The starting design is a 125-residue nanobody directed at a sugar phosphate isomerase/epimerase from Chloroflexota, possibly one domain of it.

Target: MMAELDTYWVQHGGGDPAFWIRRMTNRMPVVHLKDMTIQDHNIQVMAEVGEGNLNWPAILDACREANVEWYAVEQDICQRDPFESLAISYRNLKAMGLQ

Starting nanobody: DVQLVESGGGLVNPGGSLRLSCAASGRTSSIFLMGWFRQAPGKEREFVVAIDVGGRTYDAVSLEGRFTISRDNAKNTVYLQINSLRPEDTAVYYCASSNIFVEDPEYWLLIMDYWGQGTLVTVSS

This is the structural model for those sequences.
Amino acid sequence: MMAELDTYWVQHGGGDPAFWIRRMTNRMPVVHLKDMTIQDHNIQVMAEVGEGNLNWPAILDACREANVEWYAVEQDICQRDPFESLAISYRNLKAMGLQ
Amino acid sequence: DVQLVESGGGLVNPGGSLRLSCAASGRTSSIFLMGWFRQAPGKEREFVVAIDVGGRTYDAVSLEGRFTISRDNAKNTVYLQINSLRPEDTAVYYCASSNIFVEDPEYWLLIMDYWGQGTLVTVSS
Repeated sequence: MMAELDTYWVQHGGGDPAFWIRRMTNRMPVVHLKDMTIQDHNIQVMAEVGEGNLNWPAILDACREANVEWYAVEQDICQRDPFESLAISYRNLKAMGLQ
Repeated sequence: DVQLVESGGGLVNPGGSLRLSCAASGRTSSIFLMGWFRQAPGKEREFVVAIDVGGRTYDAVSLEGRFTISRDNAKNTVYLQINSLRPEDTAVYYCASSNIFVEDPEYWLLIMDYWGQGTLVTVSS
């Protein structure tokens, strides 16, 4: 059985995305990469990948170990031009070694 | 790591047809989106056609259906069939791939990780 994991919603629910990715080794060909940050009064907001609070080194290591094949890069609410937000996420992922 | 090798370019007469090939090697199981872009002299590289891992195809509306993509999964190869060639189709055609998906093709030039060397198509005038 193949699964899909969304990093934002795992973190939003209090889980650890990297832990769950590893438990899905060879069962999860695609991971949805979303980031979040927390503002005053514990308000969670979406952020460009690499600009928020998720532990991307751990997440990307887990993806490599789990043989994840594809990545959907998504940001439902952007604080700036959506094209620029995607460019930031893409650049950050490349800098962190996603290939 | 993915390597892409284009072939099939050349000189053709207006109204003719041409088939380009792009063979992928390396980590081909990670390819979600694979397709073709082109760049005419002095112009920006532009999207032509693509196919995703599920077999759905996408084409630039301005090309009026003259460009068709297909795939041979056993060979990890995509093909670009170009029909009714016009002089303005003269360009270097590049194969590209990504393991990243975004919904809007407007962004696809940004997210293509791997590119071939390009193959020149010249349509005589």

All structures and binding effects here are a prediction model's presumably reasonable guesses, and none is measured. Numbering is sequential along each chain, not an antibody scheme.

The binder's CDR1 and CDR2 gather around target Trp70. In CDR3, Asn99 and Phe101 pair with the backbone of the target strand bearing Tyr71 and Val73. Binder Val102, Tyr107, Leu110 and Ile111 cover a helical face formed by target Phe83, Leu86, Ala87 and Tyr90. Each candidate derives from the template, the best design so far.

## Candidate 1: L110V

Binder Leu110 rests on target Leu86 and Ala87. With valine, the design ranks lower and is dropped. No reliable pose emerges; perhaps the shorter side chain reaches the helix poorly.

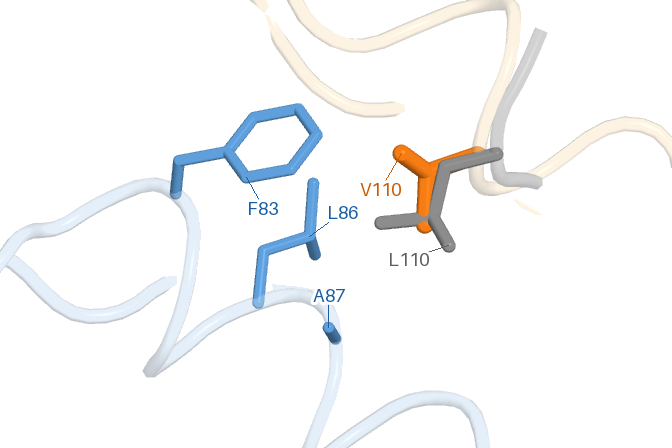
L110V beside Phe83, Leu86 and Ala87, with the old side chain gray, the new one orange and target residues blue. Throughout, dashed lines are the polar contacts of just the one model drawn; the text counts only contacts that most of the models share.

## Candidate 2: I31W/N99L

Binder Ile31 makes a backbone hydrogen bond to target Trp70, while Asn99 touches that ring and bonds to the target backbone at Tyr71 and Gln99. The ranking is essentially unchanged, so the template stays. Trp31 finds no steady partner, but Leu99 keeps the strand pairing and lies against target Tyr71, Leu98 and Gln99. Gains and losses may cancel.

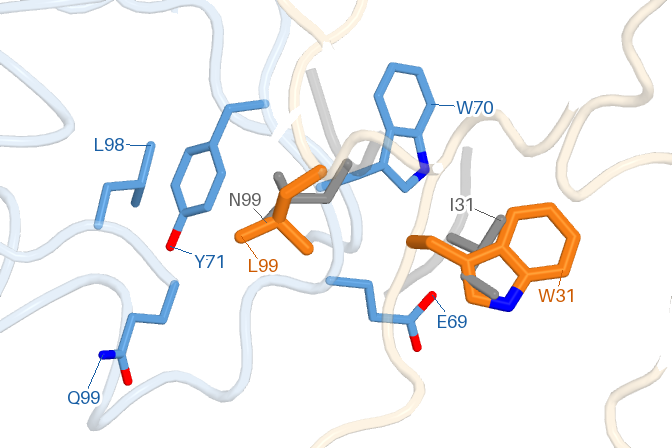
N99L and I31W with target Trp70, Tyr71, Leu98 and Gln99.

## Candidate 3: S30L/I100F/I111L/D113F

Binder Ser30 bonds through its backbone to target Trp70. Ile100 and Ile111 both touch target Tyr90, and Asp113 hydrogen-bonds to it while forming a salt bridge with target Lys94. The predicted effect is negative, and nothing is kept. The pose is uncertain, leaving crowding by Phe100 and the missing charge as possible causes.

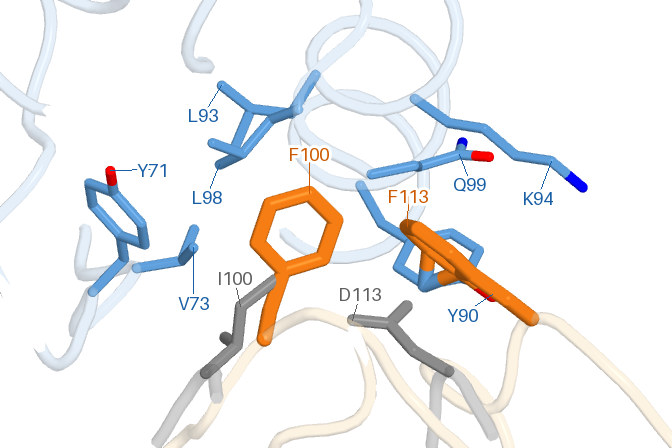
I100F and D113F with target Val73, Tyr90, Lys94 and Leu98.

## Candidate 4: F32Y/L110E

Binder Phe32 leans on target Trp70, and Leu110 on target Leu86 and Ala87. This pair is computed to be unfavorable and is discarded. The binder cannot be placed confidently. Burying glutamate against a nonpolar patch is plausibly costly, though F32Y may contribute.

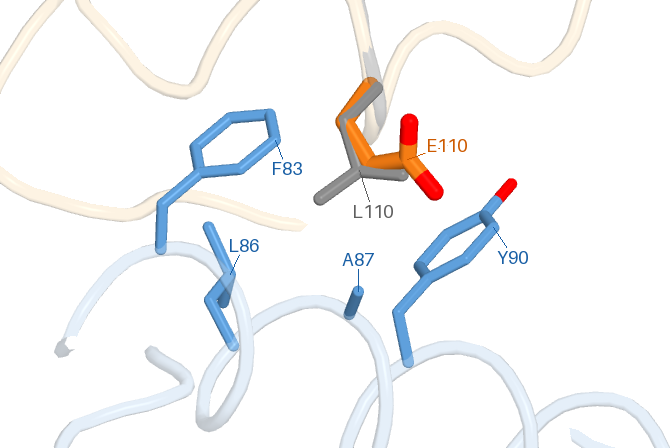
L110E with target Phe83, Leu86, Ala87 and Tyr90.

## Candidate 5: V53I/D104N/E106R/W108F

Binder Val53 touches target Trp70, Glu106 grazes target Phe83, and Asp104 and Trp108 have no steady partner. The candidate ranks about level with the template, which is retained. Each new residue behaves like its predecessor, which probably explains the tie, although binder Phe101 adds a contact with target Ala72.

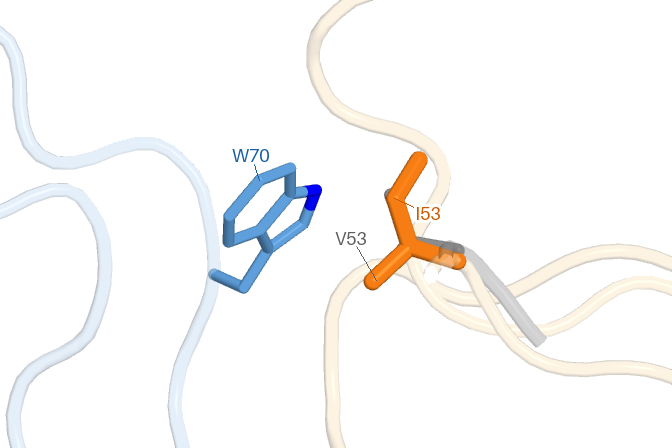
V53I with target Trp70.

## Candidate 6: I31T/V102Y/Y107R/D113E

Binder Val102 sits on target Val73 and Leu86, and Tyr107 on target Phe83 and Leu86. Ile31 and Asp113 make polar links to the strand and helix, respectively. The modelled interaction gets weaker, and the template stands. Without a dependable pose, extra bulk and charge on the hydrophobic face are only suspects.

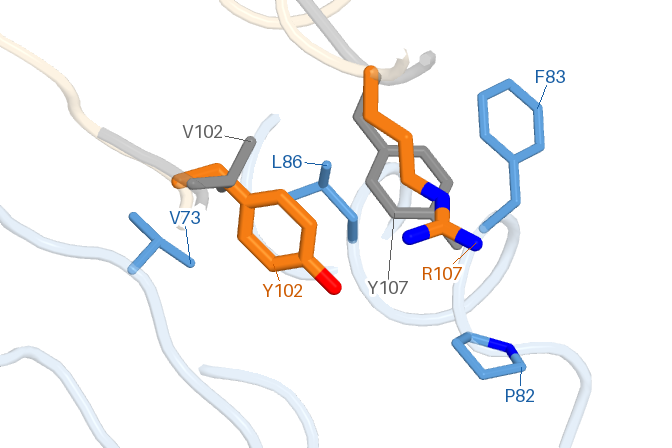
Y107R and V102Y with target Val73, Phe83 and Leu86.

## Candidate 7: V102D/Y107L

These mutations again replace binder Val102 and Tyr107, which share target Leu86. The design ranks lower and is set aside. No convincing complex forms; stripping water from aspartate at a nonpolar site is a likely penalty, but its effect is not isolated.

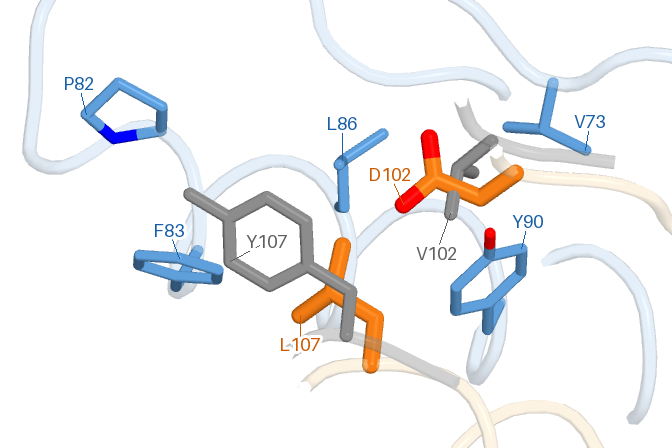
Y107L and V102D with target Val73, Phe83, Leu86 and Tyr90.

## Candidate 8: N99I

Binder Asn99 touches target Trp70 and bonds to the backbones of target Tyr71 and Gln99. The predicted effect is positive, and this becomes the template. Ile99 preserves the Tyr71 pairing and nestles among target Glu69, Trp70, Tyr71 and Gln99. Binder Phe101 gains contact with Trp70 as Val53 loses it. Broader packing apparently outweighs the lost hydrogen bond to Gln99.

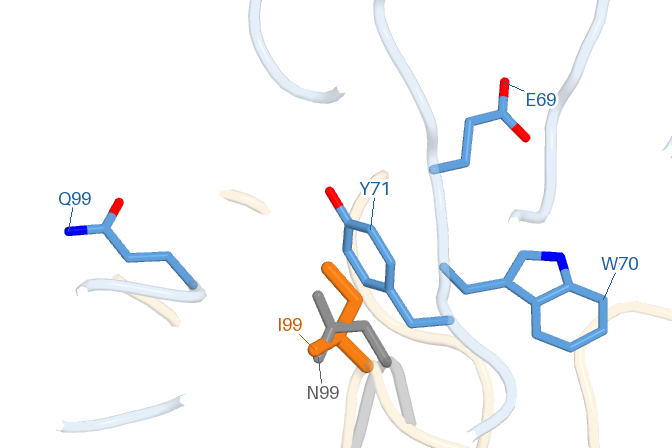
N99I with target Glu69, Trp70, Tyr71 and Gln99.

## Candidate 9: S30R/F101Q

Binder Ser30 now only brushes target Glu69, while Phe101 rests on target Trp70 and pairs with the strand. The modelled interaction gets much stronger, and both mutations carry forward. Arg30 hydrogen-bonds to target Tyr71 and the backbone of target Gln99. Gln101 retains the pairing, hydrogen-bonds to Trp70 and touches target Ala72. Long polar side chains seem to reach partners that serine and phenylalanine cannot use, though neither mutation can be credited alone.

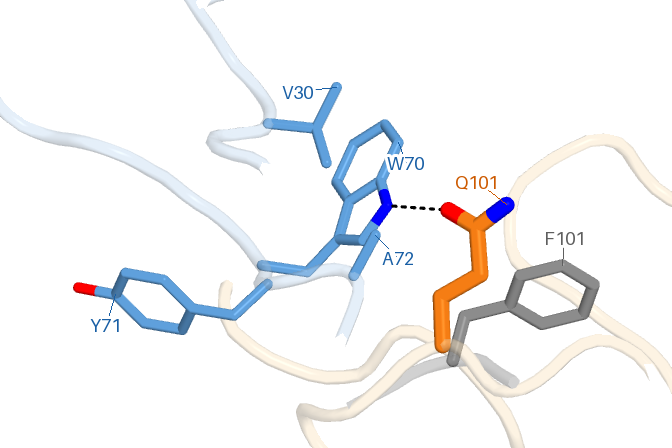
F101Q with target Trp70, Tyr71 and Ala72.

## Candidate 10: F32G/I100V/E106R/Y107M

Binder Phe32 contacts target Trp70, and Ile100 meets target Val73, Tyr90 and Leu98. Glu106 has no steady partner, and Tyr107 covers target Phe83 and Leu86. The set ranks higher and is adopted.

Arg106 forms a salt bridge with target Asp81 and lies on Phe83, while Met107 spreads across target Phe83, Leu86, Ala87 and Tyr90. Gly32 and Val100 give up packing, and the hydrogen bonds from binder Arg30 to Tyr71 and Gln101 to Trp70 disappear. Better helix coverage may compensate. E106R makes no such bridge in candidate 5, so its role seems to depend on context.

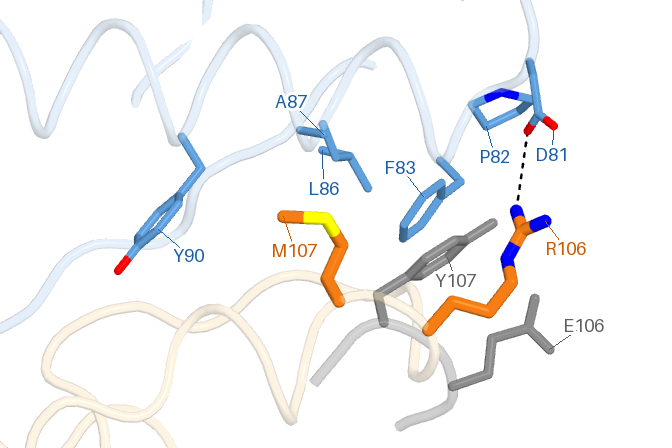
Y107M and E106R with target Asp81, Phe83, Leu86, Ala87 and Tyr90.

## Candidate 11: V53A/W108F/L110M

In this template, binder Val53 touches target Trp70, Trp108 has no steady contact, and Leu110 sits on target Phe83. The combination is computed to be favorable and becomes the template. Ala53 keeps its contact, Phe108 stays unengaged, and Met110 reaches target Ala87 and Tyr90. Binder Val100 and Val102 also settle against the helix. Flexible methionine may fit this face better, though it is not tested alone.

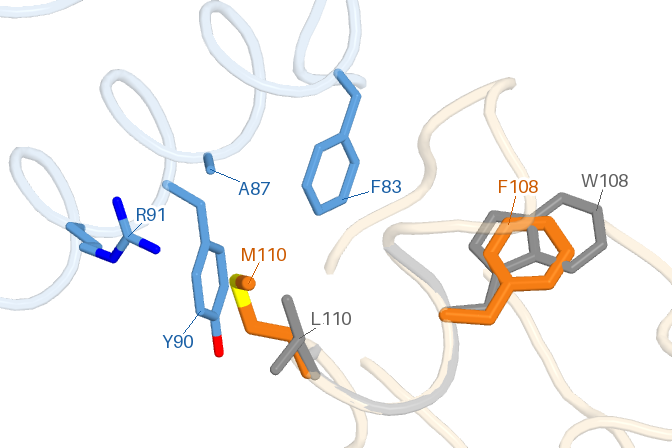
L110M and W108F with target Phe83, Ala87 and Tyr90.

## Candidate 12: G32S/A53P/I99L/R106P

Binder Gly32 and Ala53 lie by target Trp70, Ile99 meets target Tyr71 and Gln99, and Arg106 pairs with target Asp81. The modelled interaction weakens, so the template is unchanged. Ser32, Pro53 and Leu99 all contact Trp70, but Pro106 loses the salt bridge, and binder Val102 and Met107 lose helix contacts. Proline may also constrain the loop awkwardly.

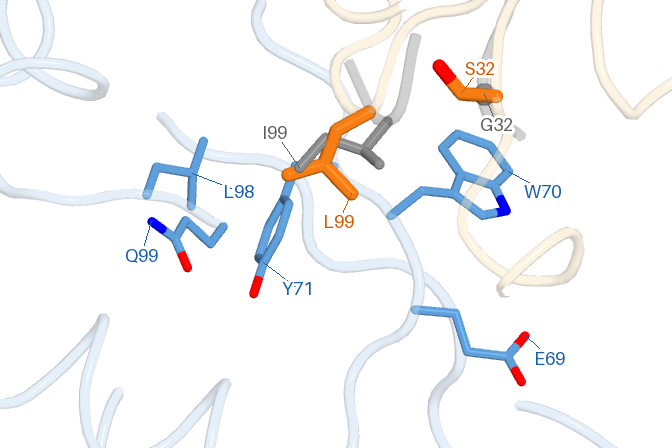
I99L and G32S with target Trp70, Tyr71 and Gln99.

## Candidate 13: S29Y/Q101F/R106Y/M110V

Binder Ser29 hydrogen-bonds to target Glu69, Gln101 pairs with the strand, Arg106 bridges to target Asp81, and Met110 covers target Ala87 and Tyr90. This candidate ranks lower and is not kept. Phe101 preserves the pairing, but the links to Glu69, Asp81 and Ala87 from the other mutated positions vanish. Any of these losses could matter.

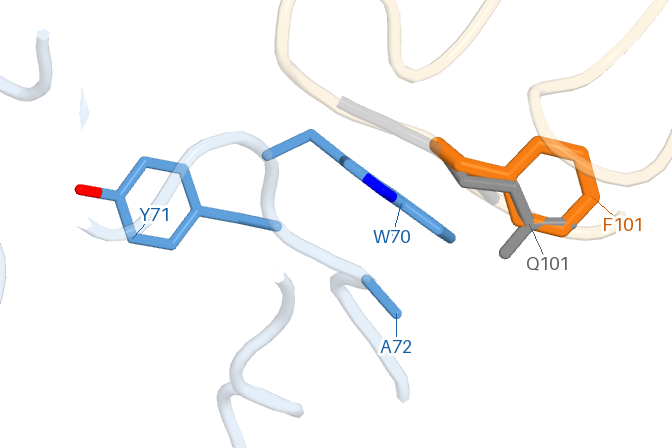
Q101F with target Trp70, Tyr71 and Ala72.

## Candidate 14: V102F

Binder Val102 rests against target Leu86. Phenylalanine has a negative predicted effect, so valine stays. The ring reaches target Val73, Leu86 and Tyr90, yet binder Arg106 loses its salt bridge, and Val100 and Met110 lose helix contacts. The larger side chain probably gains packing by displacing its neighbours.

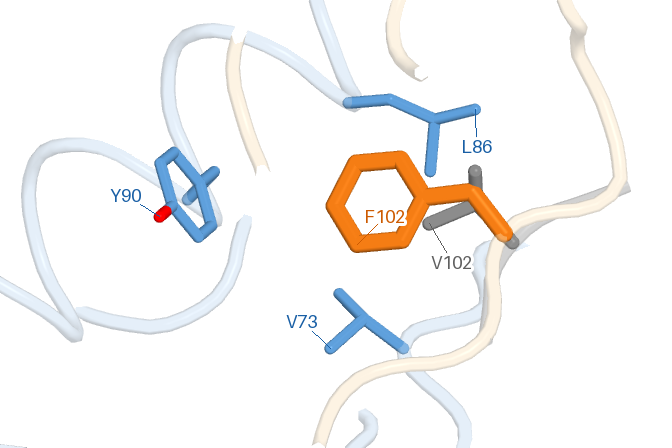
V102F with target Val73, Leu86 and Tyr90.

## Candidate 15: V102E/M110K

Binder Val102 and Met110 together cover target Leu86, Ala87 and Tyr90. The charged replacements are computed to be unfavorable and are dropped. Glu102 remains against Leu86, while Lys110 merely skims target Phe83 and Tyr90. This largely nonpolar surface presumably offers little compensation for either charge.

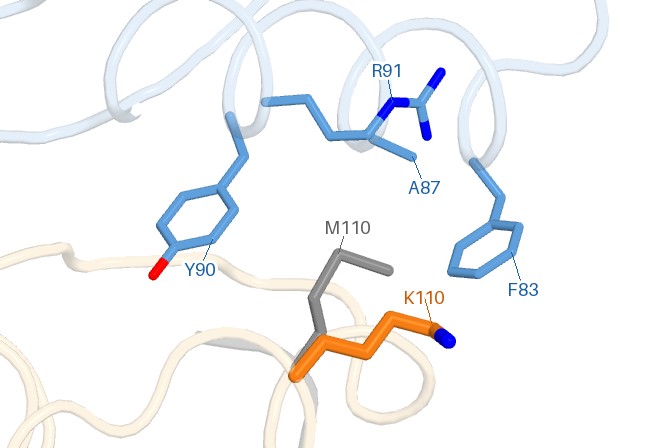
M110K with target Phe83, Ala87, Tyr90 and Arg91.

## Candidate 16: R30Q/G32M/I99Y

Binder Arg30 bonds to the target backbone at Glu69 and Gln99, Gly32 grazes target Trp70, and Ile99 fits against target Tyr71 and Gln99. The design ranks far lower, and the template holds. No trustworthy pose is available to explain the drop; lost arginine bonds and crowding near the strand are both plausible.

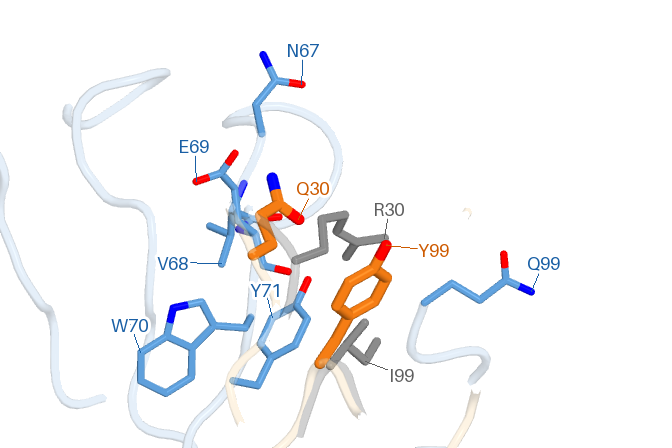
I99Y and R30Q, laid onto the template's pose, with target Glu69, Trp70, Tyr71 and Gln99.

## The resulting design

Candidate 11 is the overall best, ranking far higher than the start with a confidently predicted interface. It carries S30R/F32G/V53A/N99I/I100V/F101Q/E106R/Y107M/W108F/L110M.

Final nanobody: DVQLVESGGGLVNPGGSLRLSCAASGRTSRIGLMGWFRQAPGKEREFVVAIDAGGRTYDAVSLEGRFTISRDNAKNTVYLQINSLRPEDTAVYYCASSIVQVEDPRMFLMIMDYWGQGTLVTVSS

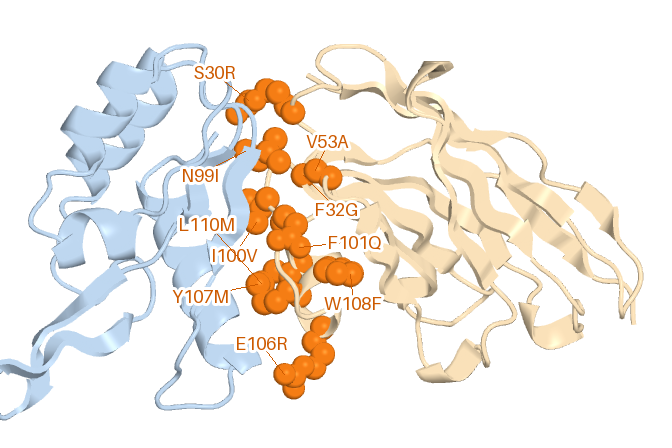
The final complex, with the target pale blue, the binder pale orange and side chains that differ from the start as orange spheres.

The predictions favor a CDR3 that pairs with the target strand at Tyr71 and Val73 while covering the neighbouring helix. On the strand side, they favor isoleucine at binder position 99, the only improvement isolated by a single mutation, and the long polar pair Arg30 and Gln101. Small residues suffice at binder positions 32 and 53, near target Trp70.

On the helix side, the favored binder has compact valines at 100 and 102, flexible nonpolar methionines at 107 and 110, Ile111 against target Tyr90, and Arg106 reaching target Asp81. Most of these preferences rest on grouped mutations. The predictions argue against an aromatic ring at 102 or valine at 110 and, less directly, against charges at 102, 107 or 110 and the removal of either arginine.